# Designing a minibinder against a GAE domain-containing protein

The target is a GAE domain-containing protein from Actinomycetota.

Target sequence: MLAITEDAAAAIESIVSSSGLPAGAGLRITQELNMEAEGKARTDLRLSLVESAEAGDQVLEGTQIFLEPEAAEFLDNKLLDADVEGEEVRFSLDVQAESL

The binder is a 94-residue miniprotein.

Starting sequence: SIEELREEIRRKKRELEEERERLANDVGAEYVRMEVDPPPGGPYAAYADNSRLFLSEMEKFYEEFSPEDKRRYERIKEKYEEIVRMRRRLKALQ

Computed backbone of the complex, before any changes:
Amino acid sequence: MLAITEDAAAAIESIVSSSGLPAGAGLRITQELNMEAEGKARTDLRLSLVESAEAGDQVLEGTQIFLEPEAAEFLDNKLLDADVEGEEVRFSLDVQAESL
Amino acid sequence: SIEELREEIRRKKRELEEERERLANDVGAEYVRMEVDPPPGGPYAAYADNSRLFLSEMEKFYEEFSPEDKRRYERIKEKYEEIVRMRRRLKALQ
Repeated sequence: MLAITEDAAAAIESIVSSSGLPAGAGLRITQELNMEAEGKARTDLRLSLVESAEAGDQVLEGTQIFLEPEAAEFLDNKLLDADVEGEEVRFSLDVQAESL
Repeated sequence: SIEELREEIRRKKRELEEERERLANDVGAEYVRMEVDPPPGGPYAAYADNSRLFLSEMEKFYEEFSPEDKRRYERIKEKYEEIVRMRRRLKALQ
């Protein structure tokens, strides 16, 4: 399951709360594989601010993050982090560290 | 200036993203692109930077890289470290 840092959760909450969207709003992560016949593996992820989760989304408990099913599978071993740089937020992915 | 430093960081990040994708393609590794849609009318600008994930993926294949690809990877690492130092400078100025 996708893990998130405290910084990422806080950044998402700030973005959602300042958006003027309804109480069910959150950040949705979707996945598309755009390179059909090239033999190259590229995973395209998109983070979008949405008014609510879609049917079939995984909703991470205690967060405002909604994962499209294919994105949830890809992100299963990932960590989502964020850093606030003035008025900008930088999201990043890393691999989850289990023990070290 | 602060604005000049921000623009330089943004430029280097764009160049680095292109270099990372080209190397991943050349060595047959999976590349992850992540984009953030701008929030409508919100006060925050948001973007993505998957440098850490890229480094983790490249390390899985590093021993099998040609000498040329090892040099390309090490250059990408140097550029990423430079960006990190520039971000620290930017934070200190604010």

The site includes two target strands, around Leu45 and Phe91, and a helix carrying Ile15. Each strand pairs with a binder strand through backbone hydrogen bonds, while hydrophobic and charged side chains meet alongside. All structures and outcomes here are computed, not measured.

Each mutant carries replacements in the template, the best binder so far, and is compared with it. The template stays unless a mutant improves on it.

## D49K and R87L

Our model estimates that D49K with R87L greatly diminishes binding. In the template, Asp49 lies against target Arg90, and Arg87 forms a salt bridge with target Glu85. The mutant has no reliable docked structure. Lysine may repel Arg90 and leucine cannot form the bridge, but their effects cannot be separated.

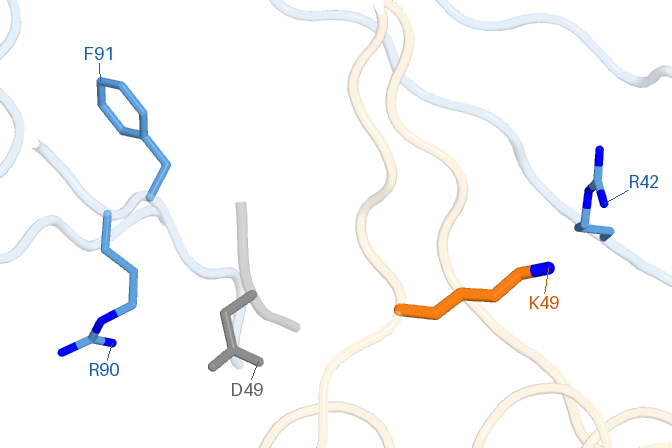
D49K, laid onto the template's pose near target Arg42, Arg90 and Phe91, with the old side chain gray, the new one orange and target residues blue. Dashes in these pictures mark polar contacts in a single prediction; a bond that most other predictions lack is treated as absent in the text.

## A45L

According to the prediction, A45L makes the binder no better or worse at holding the target. Leu45, in the binder's second strand, keeps alanine's backbone hydrogen bond to target Val89 but loses the one to Glu87. The larger side chain finds nothing new to pack against.

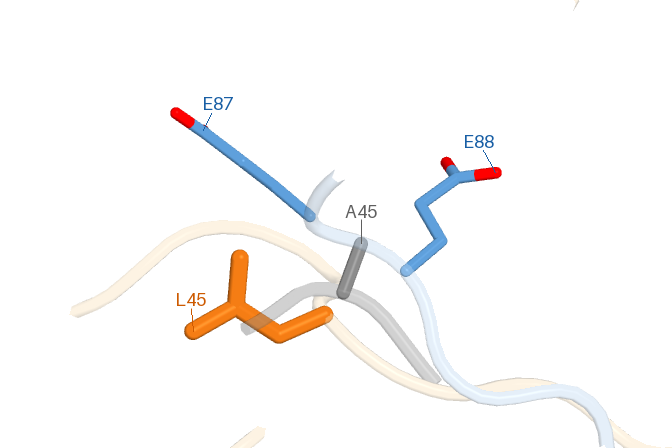
A45L beside target Glu87 and Glu88.

## V36D and R87Y

The computed verdict on V36D with R87Y is much poorer binding. Val36, in the first strand, packs against target Leu47, which aspartate scarcely reaches. Tyr87 rests on target Glu85 without arginine's salt bridge. A charge beside leucine is plausibly costly, though either replacement could be responsible.

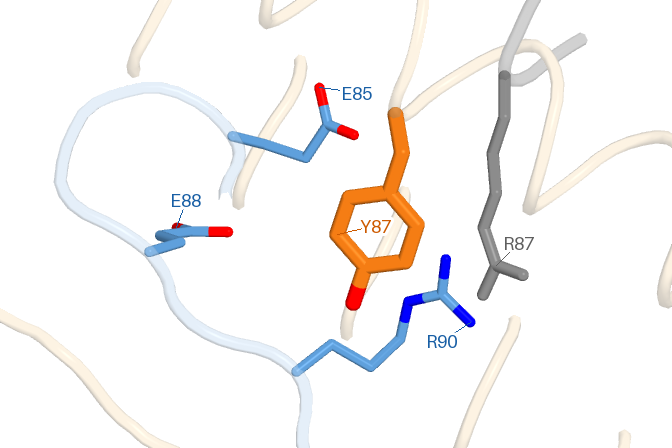
R87Y near target Glu85, Glu88 and Arg90.

## A46V

Relative to the template, A46V is predicted to bind better. Ala46, in the second strand, touches target Phe91; valine keeps that contact and also reaches Ile15. Its branched side chain suits a strand and probably fills hydrophobic space that alanine leaves open. This mutant becomes the template.

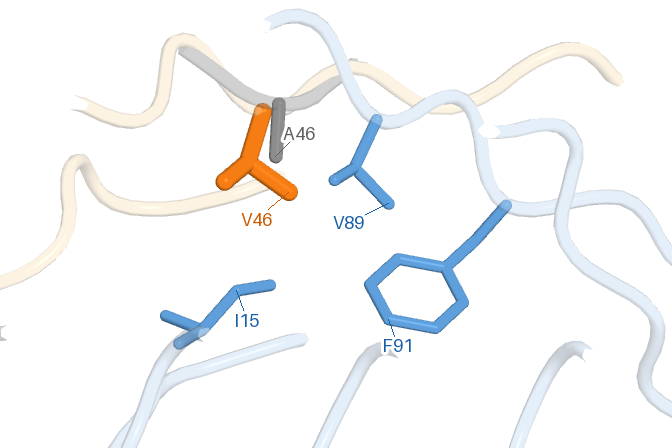
A46V among target Ile15, Val89 and Phe91.

## E35V and D49K

The expected effect of E35V with D49K is far weaker binding. Valine cannot reproduce the salt bridge from Glu35 to target Arg46, and no dependable pose emerges. D49K has now appeared in two such mutants, which casts suspicion on it without isolating it.

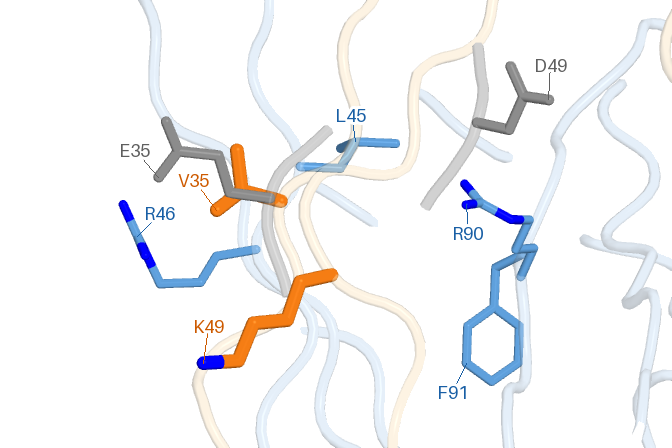
E35V and D49K with target Leu45, Arg46, Arg90 and Phe91.

## G41V and R52G

The prediction flags G41V with R52G as a possible affinity loss. The backbone hydrogen bond from loop residue Gly41 to target Ser19 disappears. So do Arg52's salt bridge to target Asp81 and hydrogen bond to Ser92. Valine may strain the loop, and glycine may loosen the second helix.

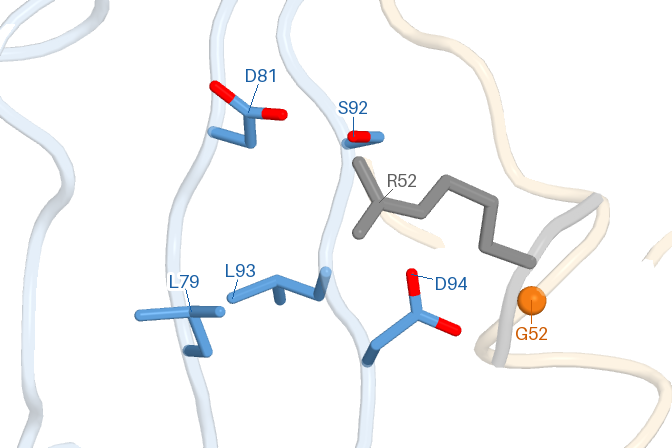
R52G near target Leu79, Asp81, Ser92, Leu93 and Asp94.

## E30Q and E35P

Our model estimates that E30Q with E35P leaves binding essentially unchanged. Gln30 largely gives up glutamate's contact with target Phe74. Proline, lacking an amide hydrogen, loses the backbone bond to target Leu45 as well as the Arg46 salt bridge. It packs along target Asp44, Leu45 and Arg46, which may compensate.

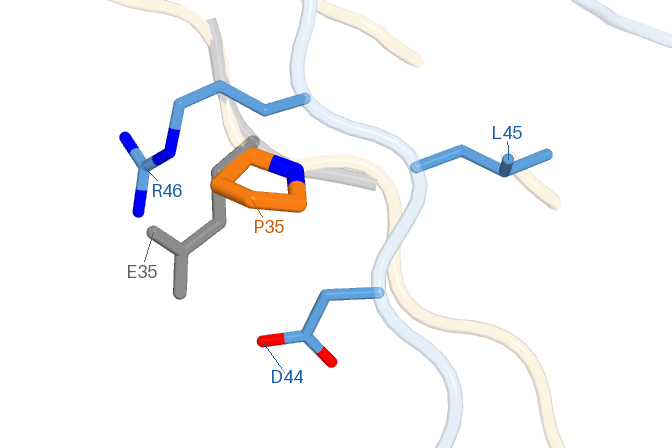
E35P against target Asp44, Leu45 and Arg46.

## Y47E

Y47E is predicted to hold the target about as well as the template does. Glutamate gives up tyrosine's packing on target Glu88 but gains a salt bridge to Arg90. The backbone bonds to target Val89 and Phe91 persist, and may matter more than the side chain.

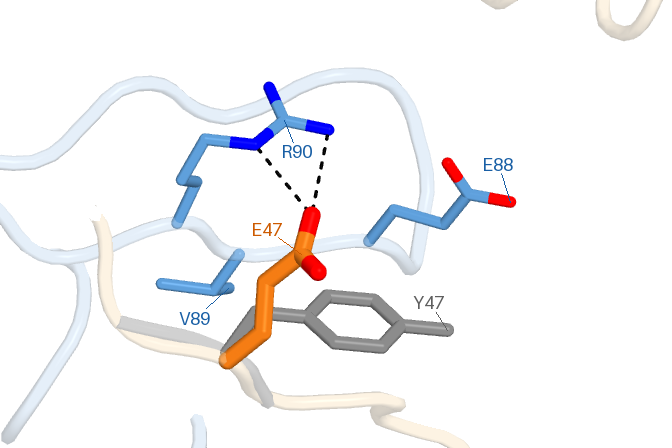
Y47E beside target Glu88, Val89 and Arg90.

## R33G and N50A

The computed verdict on R33G with N50A is improved binding. Arg33 sits against target Arg42, positive beside positive; glycine removes that pairing while keeping the backbone bonds to target Thr43 and Leu45. Asn50 has no stable target contact in the template, and alanine only grazes target Leu93. Relief of repulsion is a plausible explanation, but neither replacement is tested alone. Both enter the template.

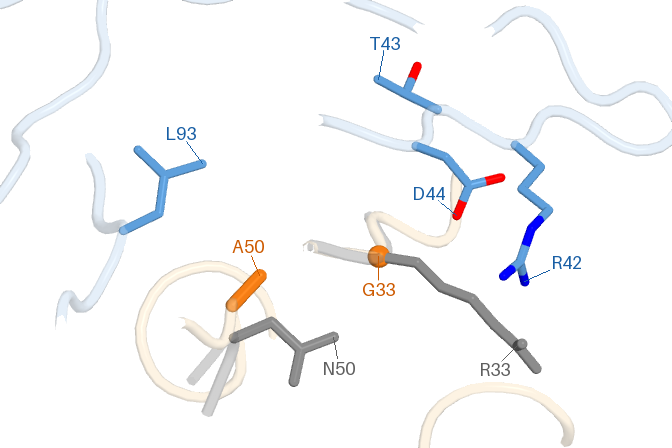
R33G and N50A with target Arg42, Thr43, Asp44 and Leu93.

## E35Y and A45E

Relative to the template, E35Y with A45E probably binds about the same in the model. Tyr35 trades the salt bridge to target Arg46 for hydrogen bonds to Arg42 and Asp44, and removes a negative charge near target Glu32. Binder Glu45 keeps alanine's backbone bonds, so strand pairing is preserved.

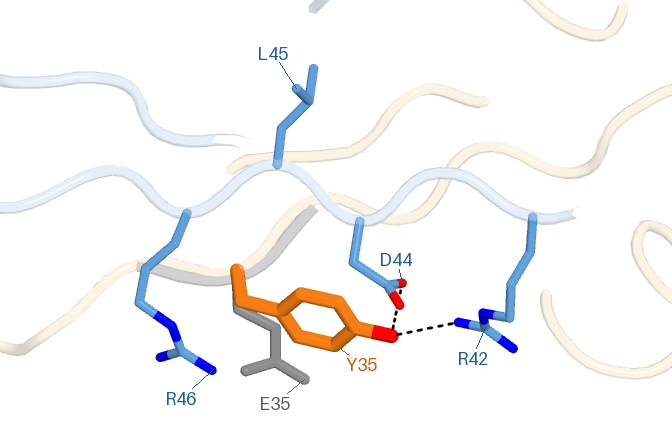
E35Y near target Arg42, Asp44, Leu45 and Arg46.

## E35R

The expected effect of E35R is neither stronger nor weaker binding. Glutamate here attracts target Arg46 and repels target Glu32; arginine bridges to Glu32 and sits near the like charge of Arg46. With both charges nearby, reversal seems merely to exchange partners.

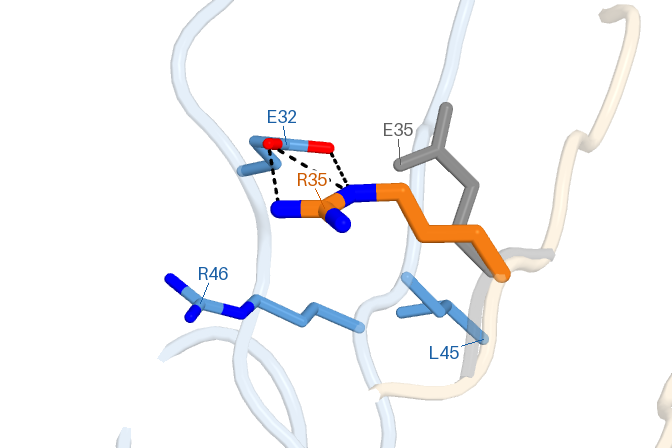
E35R with target Glu32, Leu45 and Arg46.

## L53R

The prediction flags L53R as a possible large loss of affinity. Leu53, in the second helix, packs against target Lys78, Leu93 and Asp94 and makes a backbone bond to Leu93. Arginine keeps no lasting contact. A long, charged side chain probably suits neither the hydrophobic Leu93 nor the positive Lys78.

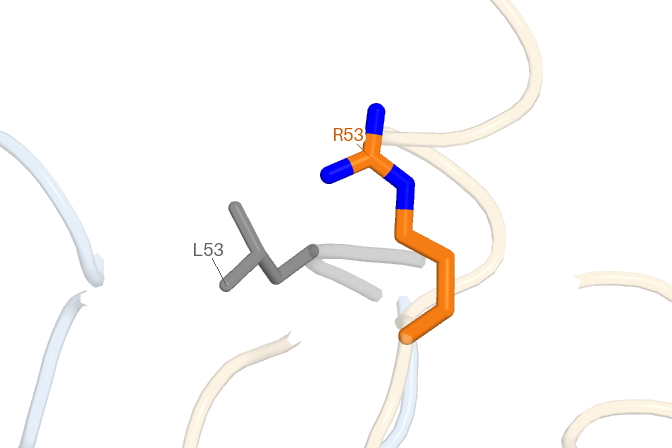
L53R, with the old binder laid onto the new pose and no target residue close enough to draw.

## E35Y and Y47E

Our model estimates that E35Y with Y47E makes little difference to binding. Tyr35 packs on target Asp44 and Arg46 without glutamate's salt bridge. Binder Glu47 leaves target Glu88 and touches Arg90, this time forming no bridge. Both positions keep their backbone bonds, which may explain the tolerance.

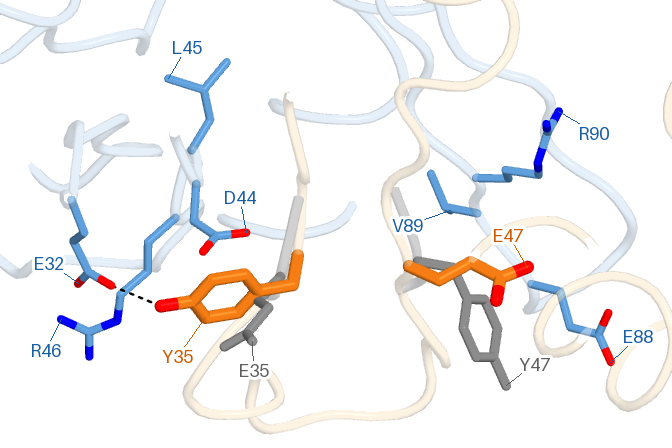
E35Y and Y47E with target Glu32, Asp44, Leu45, Arg46, Glu88, Val89 and Arg90.

## A29I

According to the prediction, A29I leaves the binder's hold much as it was. Loop residue Ala29 only brushes target Ala41, and isoleucine makes no consistent contact. Added hydrophobic bulk apparently has no partner here.

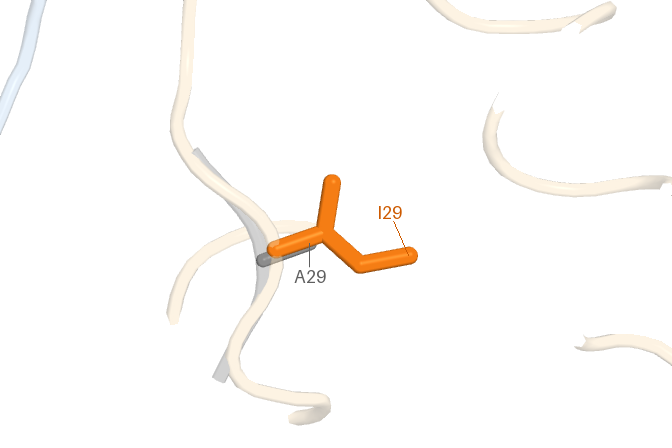
A29I, with no target residue close enough to draw.

## D49Y and E57I

The computed verdict on D49Y with E57I is sharply worsened binding. In the template, Asp49 makes backbone bonds to target Phe91 and Leu93, and Glu57 packs on target Val95. The mutant cannot be placed with confidence, so contacts give no explanation. Position 49 is again involved, again with a second replacement.

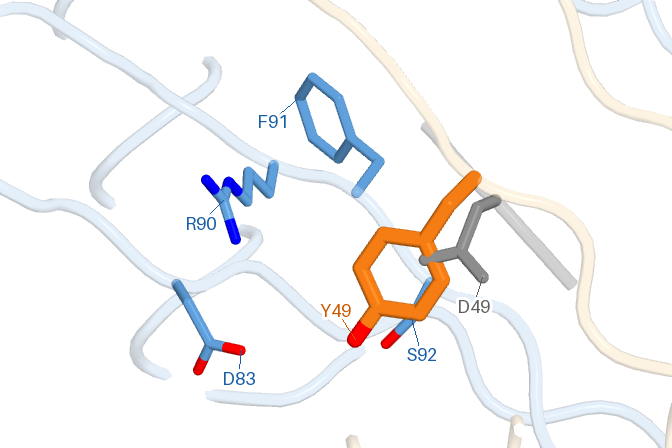
D49Y near target Asp83, Arg90, Phe91 and Ser92.

## P40R

Relative to the template, P40R is expected to bind about equally well. Loop residue Pro40 packs against target Ser19, Leu21 and Leu49, and arginine loses all of this. The contacts do not explain why the loss is tolerated.

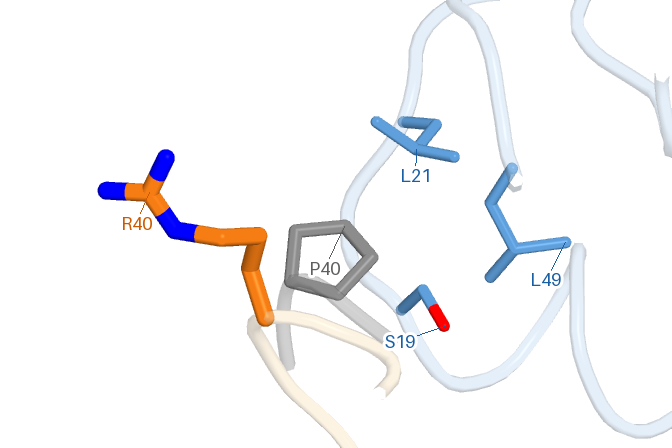
P40R near target Ser19, Leu21 and Leu49.

## S56A

The likely effect of S56A, as modelled, is no real change in binding. Alanine loses serine's hydrogen bond to target Asp94 but still packs on Val95. The hydroxyl on this helix therefore appears dispensable.

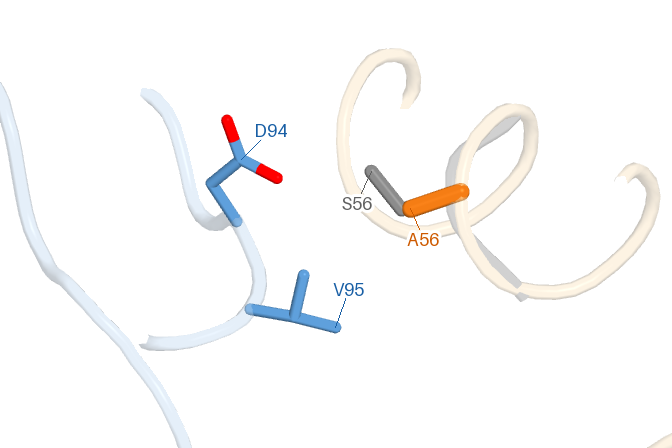
S56A beside target Asp94 and Val95.

## V32A and Y44L

The prediction flags V32A with Y44L as a possible major affinity loss. Alanine mostly loses Val32's packing on target Phe74. Leucine keeps Tyr44's contacts with target Ser14, Ile15 and Glu87 but no longer reaches Ser18 or Val89. Both side chains shrink, and either could leave the interface underpacked.

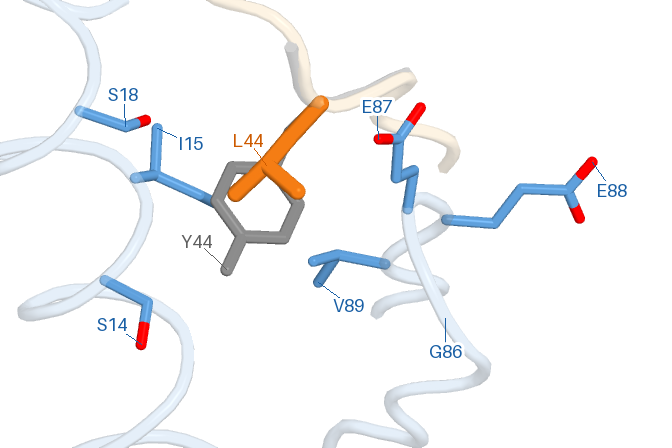
Y44L among target Ser14, Ile15, Ser18, Gly86, Glu87, Glu88 and Val89.

## K91R

Our model estimates that K91R does not appreciably change binding. Like lysine, arginine in the third helix rests on target Glu85, and it adds a salt bridge to target Asp83. Exposed salt bridges often contribute little, because water competes for both charges.

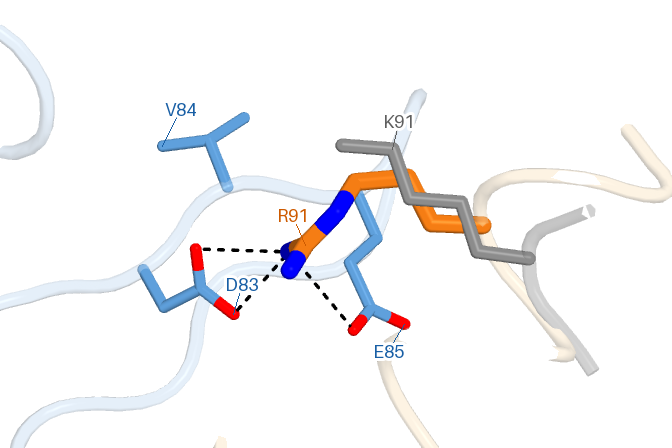
K91R near target Asp83, Val84 and Glu85.

## The resulting design

The best design carries R33G, A46V and N50A. It is predicted to bind far better than the starting binder, with a confidently modelled interface.

Final sequence: SIEELREEIRRKKRELEEERERLANDVGAEYVGMEVDPPPGGPYAVYADASRLFLSEMEKFYEEFSPEDKRRYERIKEKYEEIVRMRRRLKALQ

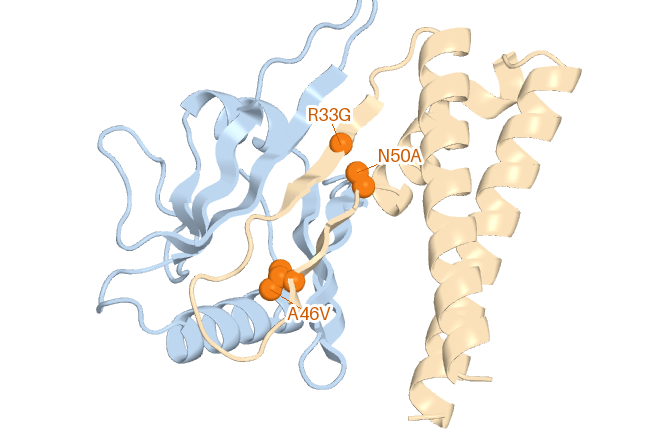
The final complex, with the target pale blue, the binder pale orange and side chains that differ from the start as orange spheres.

## What the target wants from a binder

The predictions favor a binder that pairs its backbone with both target strands, from Thr43 to Leu47 and from Val89 to Leu93, and supports that pairing with hydrophobic packing. The clearest evidence comes from single replacements: binder position 46 does better with valine than alanine against target Ile15 and Phe91, and position 53 does far better with leucine than arginine against target Leu93.

Paired replacements give less certain guidance. They favor keeping the binder's hydrophobic Val32 and Val36, aromatic Tyr44, loop Gly41 and positive Arg52. Asp49 is also best retained, since every mutant that replaces it loses a credible pose, and the same caution applies to Arg87. Glycine at 33 with alanine at 50 is favored, possibly because it removes a positive charge beside target Arg42.

Binder positions 29, 35, 40, 45, 47, 56 and 91 tolerate some variation, and new salt bridges there bring no predicted gain. The changes to avoid are those that put charge into the hydrophobic contacts at 53 and perhaps 36, or shrink the side chains at 32 and 44 together.